# Side-chain substitutions in a minibinder against a DUF1285 protein

The target is a DUF1285 domain-containing protein from Gammaproteobacteria.

Target sequence: MDLSKLQASLEHQHRAPVEQWNPPFCGDIDIRIAANGQWFYMNSPIGRQALVKLFASVLKQENGEYFLVTPVEKVRIKVDDLPFVITAWQQVQKNELPYLQVSSNVDERYLISKANPLIIDNSLPAVVVRDQFRARVHRNVYYQWAEIAEPEQGEEITGFYLTSGGERFLLASS

Starting binder sequence: MTYEEKLDQKERFVEWLKELLKTGKYDMKLVNQFYYHAIKIEYAVLKGDEKSVNINFDELVKVVAKLKAN

Predicted structure:
């Protein structure tokens, strides 16, 4: 697969120009992103995926808080864990190297790499995605990765690692 | 257009805008107006405010027409 085409596709995923907007803070809206990635309004699930994707496209984080922004207003929402969840993955080839491509609950794709690393966040795996947001690795993906992860070689196993693009990323500590 | 048809059309406009943004060739003021009205529609849907959906959909159509003319 041509690396340039894959990168261009991933880099051109839909993104609103939120960094160009500097709107005033207009208070809170009772929207919450639960730990599993489900969105709620006034404690009722938001079932329309198109709404979730559009709101996610205007998400902004500042100092540990999360906001939905337009050119004229910024409103704060609640996020219980992380704003995104990695729900699927596959191996792809880039520059003749295997990469782990991941997909989020809002249909955004990333290659696990130094630019979008797999990390440990609060003792659980997460992927750094666009705009330095983090995505929690869904339990099903974690279990699938645990089946292919490699232990660190040595006198004691200190962790289990995944390889993507020739780089090793910690999945779990022993 | 029925209420549901407007929501479906708004989703198609959003997908069309995503393709426009990939080109890098667009009027940013019109893109900003697009997001303003598109997000207002979604807030109105959450609140059950059909009047606000209709008002903002009509404005969104005008913005899309201007974006296509450029």
């Amino acid at each position: 697969m041509d690396l340039s085409k894959l990168q261009a596709s991933l880099e051109h995923q839909h993104r609103a120009p939120v960094e160009q907007w500097n709107p005033p803070f207009c208070g809170d809206i009772d929207i919450r992103i639960a730990a599993n990635g489900q969105w709620f309004y006034m404690n009722s699930p938001i079932g329309r995926q198109a709404l979730v994707k559009l709101f996610a496209s205007v998400l902004k984080q500042e100092n540990g808080e999360y906001f939905l922004v337009t050119p004229v207003e910024k409103v704060r929402i609640k996020v219980d864990d992380l704003p995104f969840v990695i729900t699927a993955w596959q191996q792809v080839q880039k520059n003749e190297l295997p990469y782990l491509q991941v997909s989020s609950n809002v249909d955004e794709r990333y290659l696990i790499s130094k630019a979008n690393p797999l990390i440990i966040d609060n003792s659980l795996p997460a992927v750094v995605v666009r705009d330095q947001f983090r995505a929690r690795v869904h339990r099903n993906v974690y279990y699938q990765w645990a089946e292919i992860a490699e232990p660190e070689q040595g006198e004691e196993i200190t962790g289990f690692y995944l390889t993507s693009g020739g780089e090793r990323f910690l999945l779990a500590s022993s | 257009m029925t209420y549901e048809e407007k929501l479906d059309q708004k989703e198609r406009f959003v997908e069309w805008l995503k393709e426009l943004l990939k080109t890098g060739k667009y009027d940013m003021k019109l893109v900003n107006q697009f997001y303003y009205h598109a997000i207002k529609i979604e807030y109105a849907v959450l609140k059950g405010d059909e009047k606000s959906v209709n008002i903002n959909f009509d404005e969104l159509v005008k913005v899309v027409a201007k974006l296509k003319a450029n």

All structures and outcomes here are computed, and none has been confirmed by experiment.

## Round 1

The binder substitutions are L7→A, E42→H and Y43→W. In helix 1, L7 touches target R48. In helix 2, E42 lies against target L51, L54 and F55, and Y43 against target I29, F55 and L68. The predicted outcome is a large loss of binding relative to the starting design, which remains the parent sequence. No reliable pose emerges. Bulkier rings may crowd this hydrophobic patch, but the three effects cannot be separated.

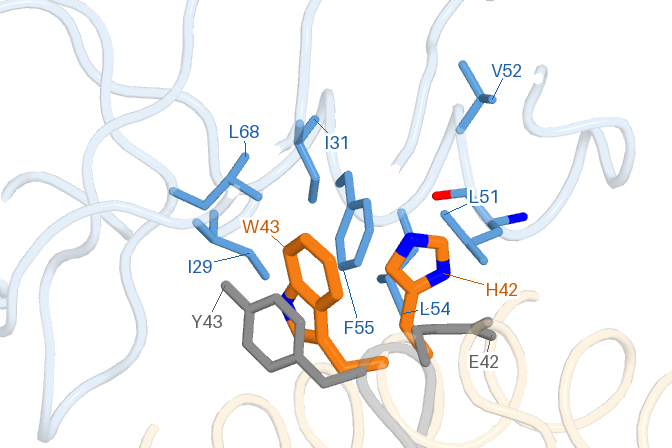
Y43→W and E42→H overlaid on the parent pose near target I29, L51, L54 and F55, with old side chains gray, new ones orange and target residues blue. These views use one predicted model apiece and draw its polar contacts as dashes; the discussion ignores those that don't recur across predictions.

## Round 2

K47→F replaces a helix 2 lysine that grazes target Y41. The variant is predicted to preserve affinity and is not kept. The ring reaches target I29 and Y41, yet this added contact brings no evident benefit.

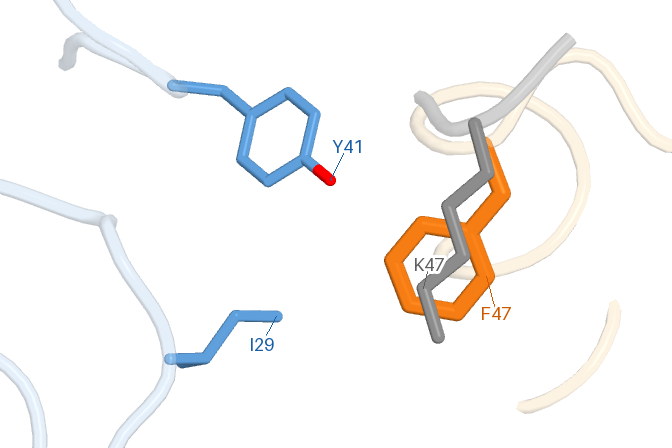
K47→F beside target I29 and Y41.

## Round 3

L7→H, M28→S and N32→D come together. Binder L7 touches target R48, M28 in helix 2 meets target P17 and Q20, and nearby N32 hydrogen-bonds to target W21 while resting against it and P71. The set greatly weakens predicted binding and is dropped. The binder cannot be placed with confidence; losing two hydrophobic side chains is one possible cause.

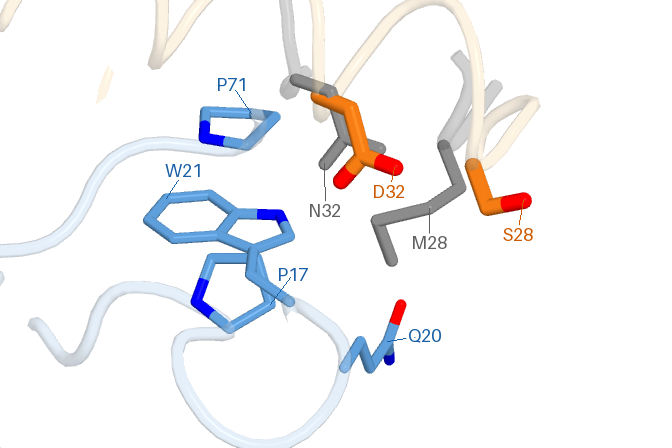
N32→D and M28→S overlaid on the parent pose near target P17, Q20, W21 and P71.

## Round 4

E42→R reverses the binder's charge beside target L51, L54 and F55. The variant is expected to bind far more weakly than the parent sequence, which stands. The binder adopts a different pose, with R42 touching target E147 and hydrogen-bonding to the backbone of A146, E147 and A149. A long, positive side chain probably suits the original hydrophobic site poorly.

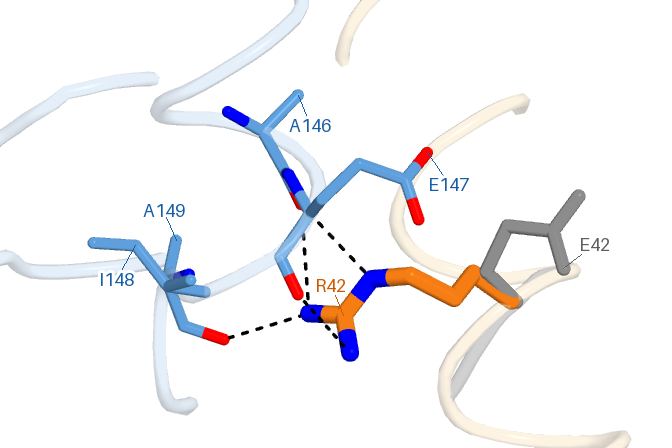
E42→R near target A146, E147, I148 and A149, with the parent overlaid on the variant's pose.

## Round 5

N32→D, now alone, alters the binder's contact with target W21 and P71. The predicted outcome is a gain in binding, and the variant becomes the parent sequence. D32 retains the hydrogen bond and both contacts, while target L51 exchanges binder L46 for V45 as a partner. A carboxylate may accept the tryptophan's hydrogen bond more strongly than an amide does. The loss in round 3 therefore seems to require L7→H, M28→S or both.

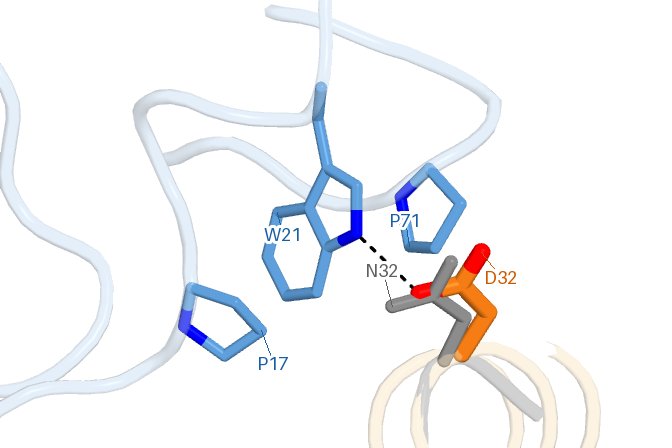
N32→D beside target P17, W21 and P71.

## Round 6

The substitutions are V14→Y, Q33→E and K40→R. Binder V14, in helix 1, touches target L54; Q33 and K40, in helix 2, make no lasting target contact. This variant is predicted to enhance affinity, and all three substitutions are carried forward. Y14 keeps the L54 contact and adds a hydrogen bond to target S57, while E33 and R40 remain unengaged. The tyrosine's reach is a plausible explanation, although no variant isolates it.

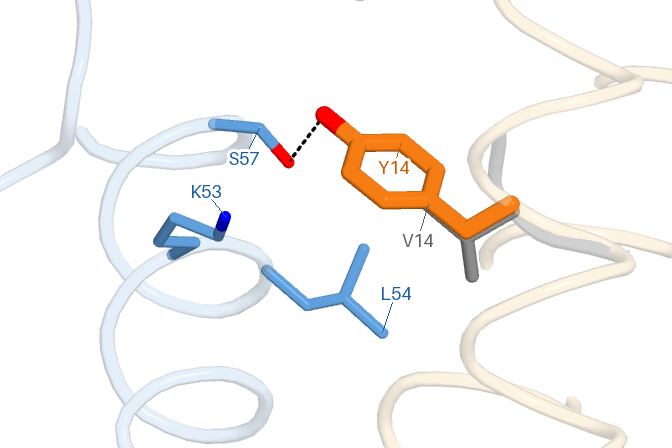
V14→Y beside target K53, L54 and S57.

## Round 7

E42→N puts a shorter, neutral binder residue against target L51, L54 and F55. It strengthens predicted binding and joins the parent sequence. N42 keeps those contacts and hydrogen-bonds to the backbone of target L51. Unlike glutamate or arginine, asparagine brings no charge to these nonpolar neighbours, and unlike glutamate it can donate to a backbone carbonyl. Both features probably help.

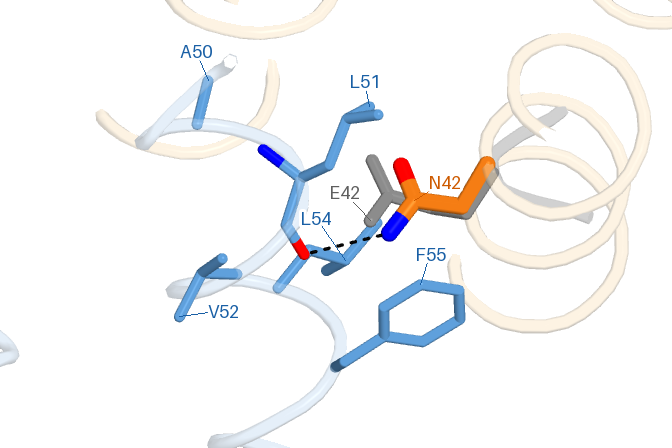
E42→N among target A50, L51, L54 and F55.

## Round 8

M28→L changes a binder residue that now rests on target P17. Binding is expected to be on par with the parent sequence, so methionine stays. L28 only brushes target P17 and Q20, suggesting that a close fit here matters little.

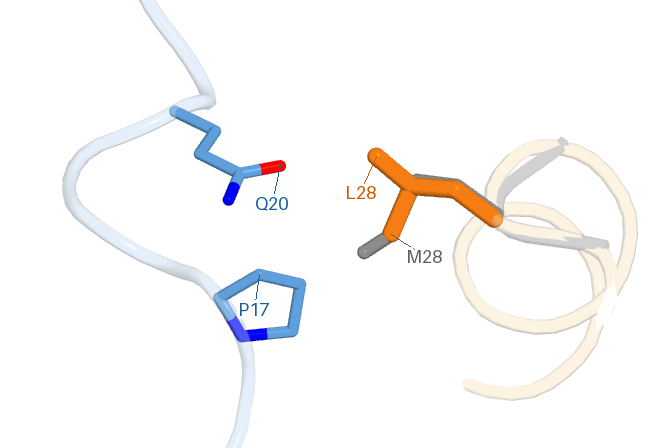
M28→L near target P17 and Q20.

## Round 9

E11→K, V31→A and L46→H are combined. Binder E11, in helix 1, touches target A50. In helix 2, V31 meets target P17, and L46 sits against target Y41, I46 and F55. The predicted outcome is a large loss of binding, and the set is discarded. No dependable pose is found. A polar histidine among hydrophobic residues could be responsible, as could the charge reversal or the trimmed valine.

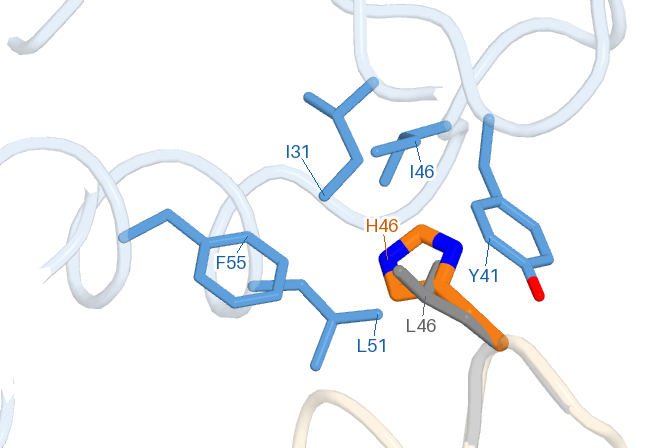
L46→H overlaid on the parent pose near target Y41, I46, L51 and F55.

## Round 10

K10→R replaces a helix 1 lysine that lightly touches target L51 and L54. The variant is predicted to preserve affinity and is not retained. R10 settles against L54, but binder Y35 loses that same residue and binder Y43 loses target L68. The gain and losses may cancel.

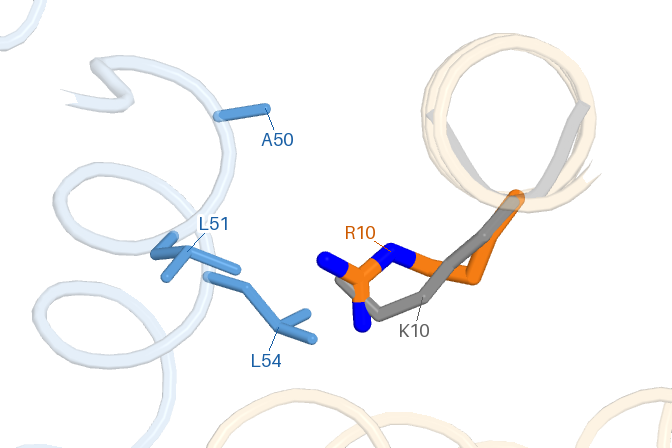
K10→R near target A50, L51 and L54.

## Round 11

A38→L, N42→S and V45→A all fall in helix 2. Binder A38 grazes target L54, N42 bonds to the target L51 backbone amid L51, L54 and F55, and V45 touches L51. Together they sharply weaken predicted binding, and the parent sequence stands.

L38 gains contact with target L54, and binder K47 with target Y41. However, S42 loses the hydrogen bond and keeps only F55, and A45 scarcely reaches L51. Binder D32, Y35 and I39 also lose packing against target W21, L54 and F55, respectively. Shrinking two side chains while enlarging a third probably unsettles the helix's fit.

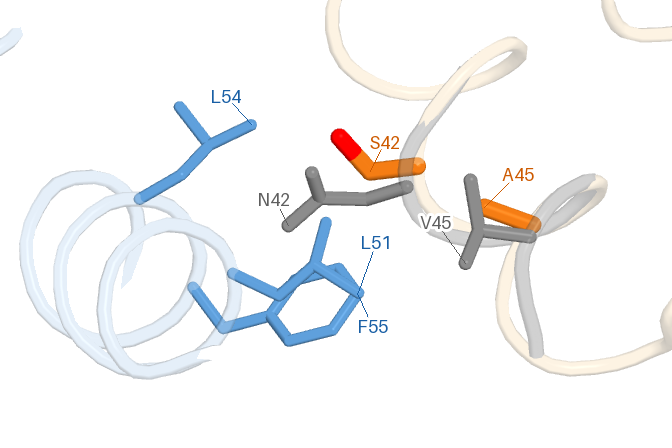
N42→S and V45→A near target L51, L54 and F55.

## Round 12

D8→N, K18→M and L21→K alter helix 1. Binder D8 has no persistent target contact, K18 brushes target H14, and L21 brushes target H14 and R15. Binding is expected to match the parent sequence, which is kept. N8 and M18 hold no lasting contact, and K21 only skims target Q13 and P17, consistent with peripheral positions.

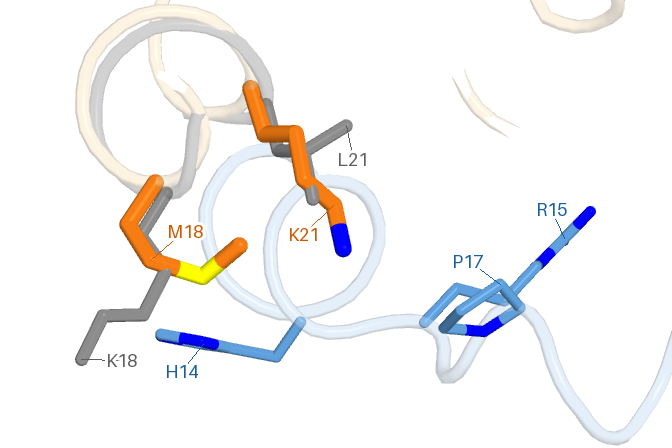
L21→K and K18→M near target H14, R15 and P17.

## Round 13

L21→V shortens the binder side chain that skirts target H14 and R15. The predicted outcome is no real change in binding, and leucine stays. V21 makes firmer contact with H14, but this stretch of target loop appears to offer little.

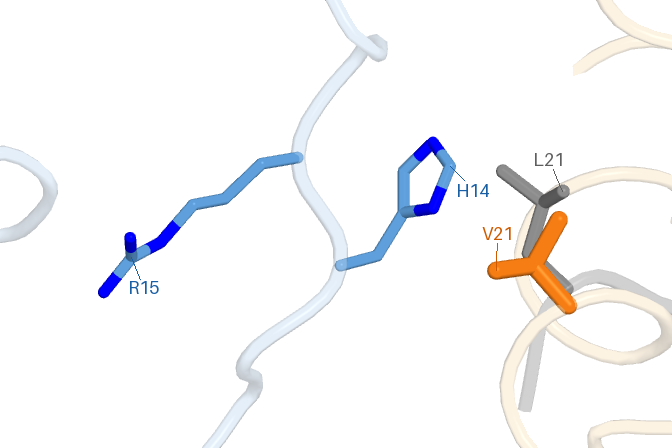
L21→V beside target H14 and R15.

## Round 14

The substitutions are K22→N, Y35→F and Y36→H. Binder K22, in helix 1, grazes target H12 and H14. In helix 2, Y35 spans target A16, P17, W21, L54 and V58, and Y36 touches target V72. The variant is predicted to preserve affinity and is not adopted. F35 and H36 keep their predecessors' contacts, N22 meets target Q13 and hydrogen-bonds to the target H14 backbone, and binder Y14 adds packing against target S57. The rings at 35 and 36 seem to matter more than their hydroxyls, though opposing effects could be hidden.

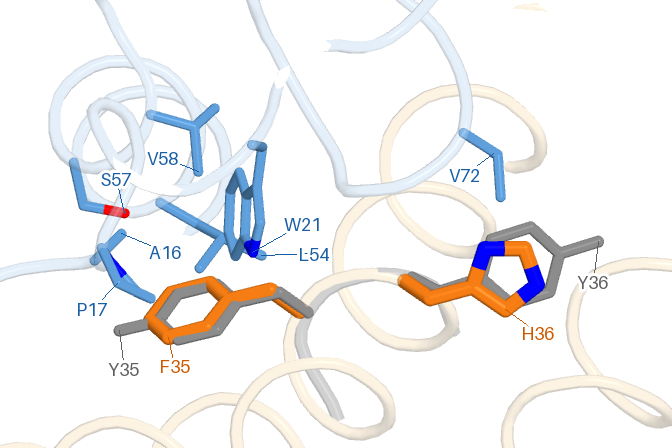
Y35→F and Y36→H near target P17, W21, L54, V58 and V72.

## Round 15

E11→R, Y35→H and L46→F are combined. Binder E11 touches target A50, Y35 covers the target patch around W21, and L46 meets target Y41, I46 and F55. The set greatly weakens predicted binding and is dropped, yielding no trustworthy pose. As in round 9, position 11 turns positive and L46 is replaced, so either may be at fault. Histidine may also be too polar for position 35.

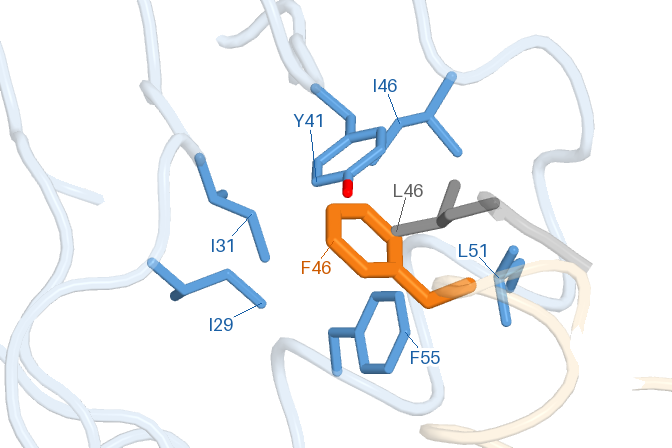
L46→F near target Y41, I46, L51 and F55.

## Round 16

D32→L replaces the binder residue that hydrogen-bonds to target W21 and touches P71. The variant is expected to bind far more weakly than the parent sequence, so aspartate stays. The binder has no well-defined placement. Leucine is similar in shape to asparagine and aspartate but cannot accept a hydrogen bond, which suggests that the bond to W21 is an anchor.

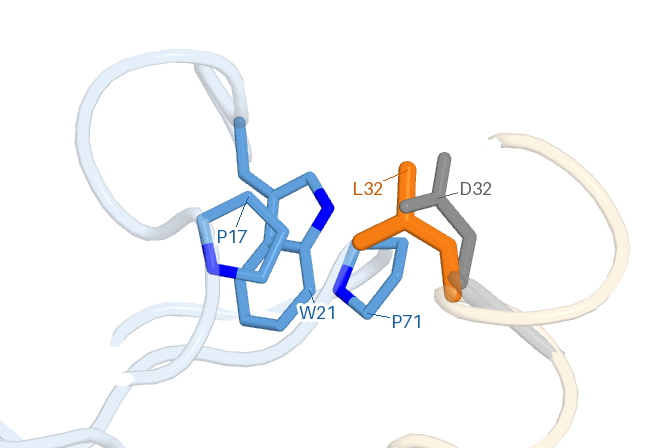
D32→L overlaid on the parent pose near target P17, W21 and P71.

## What the predictions favor

The best design comes from round 7 and carries V14→Y, N32→D, Q33→E, K40→R and E42→N. It has a confidently modelled interface and is predicted to bind far better than the starting design.

Final binder sequence: MTYEEKLDQKERFYEWLKELLKTGKYDMKLVDEFYYHAIRINYAVLKGDEKSVNINFDELVKVVAKLKAN

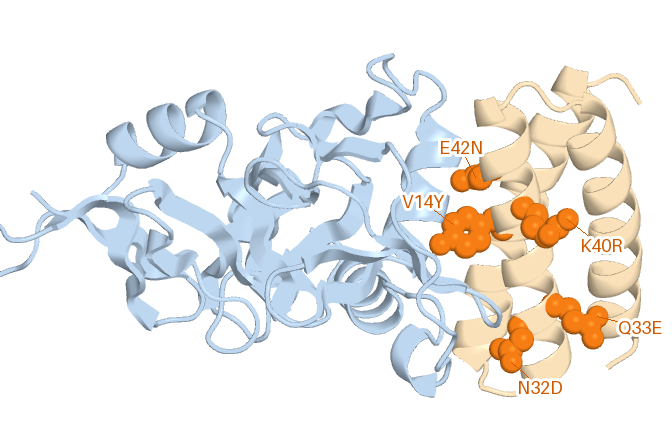
The final complex, with the target pale blue, the binder pale orange and side chains that differ from the start as orange spheres.

The predictions favor a largely hydrophobic face on helix 2. Binder Y35, I39, Y43, V45 and L46 cover a target surface centred on L51, L54, F55 and V58, with phenylalanine apparently acceptable at 35. Binder M28 and V31 meet target P17, and Y36 meets target V72.

Two short polar residues have the clearest support: a hydrogen-bond acceptor at binder position 32, preferably aspartate, for target W21, and a neutral asparagine at 42 for the target L51 backbone. From helix 1, Y14 reaches target L54 and S57, E11 touches target A50, and L7 lies against target R48, which forms a salt bridge with binder E4.

The substitutions to avoid are leucine at binder position 32 and arginine at 42. Replacing L7 or L46, or making position 11 positive, also looks risky, although these were tested only in combinations. Extra contacts from binder positions 10, 21, 22 and 47 bring no predicted gain.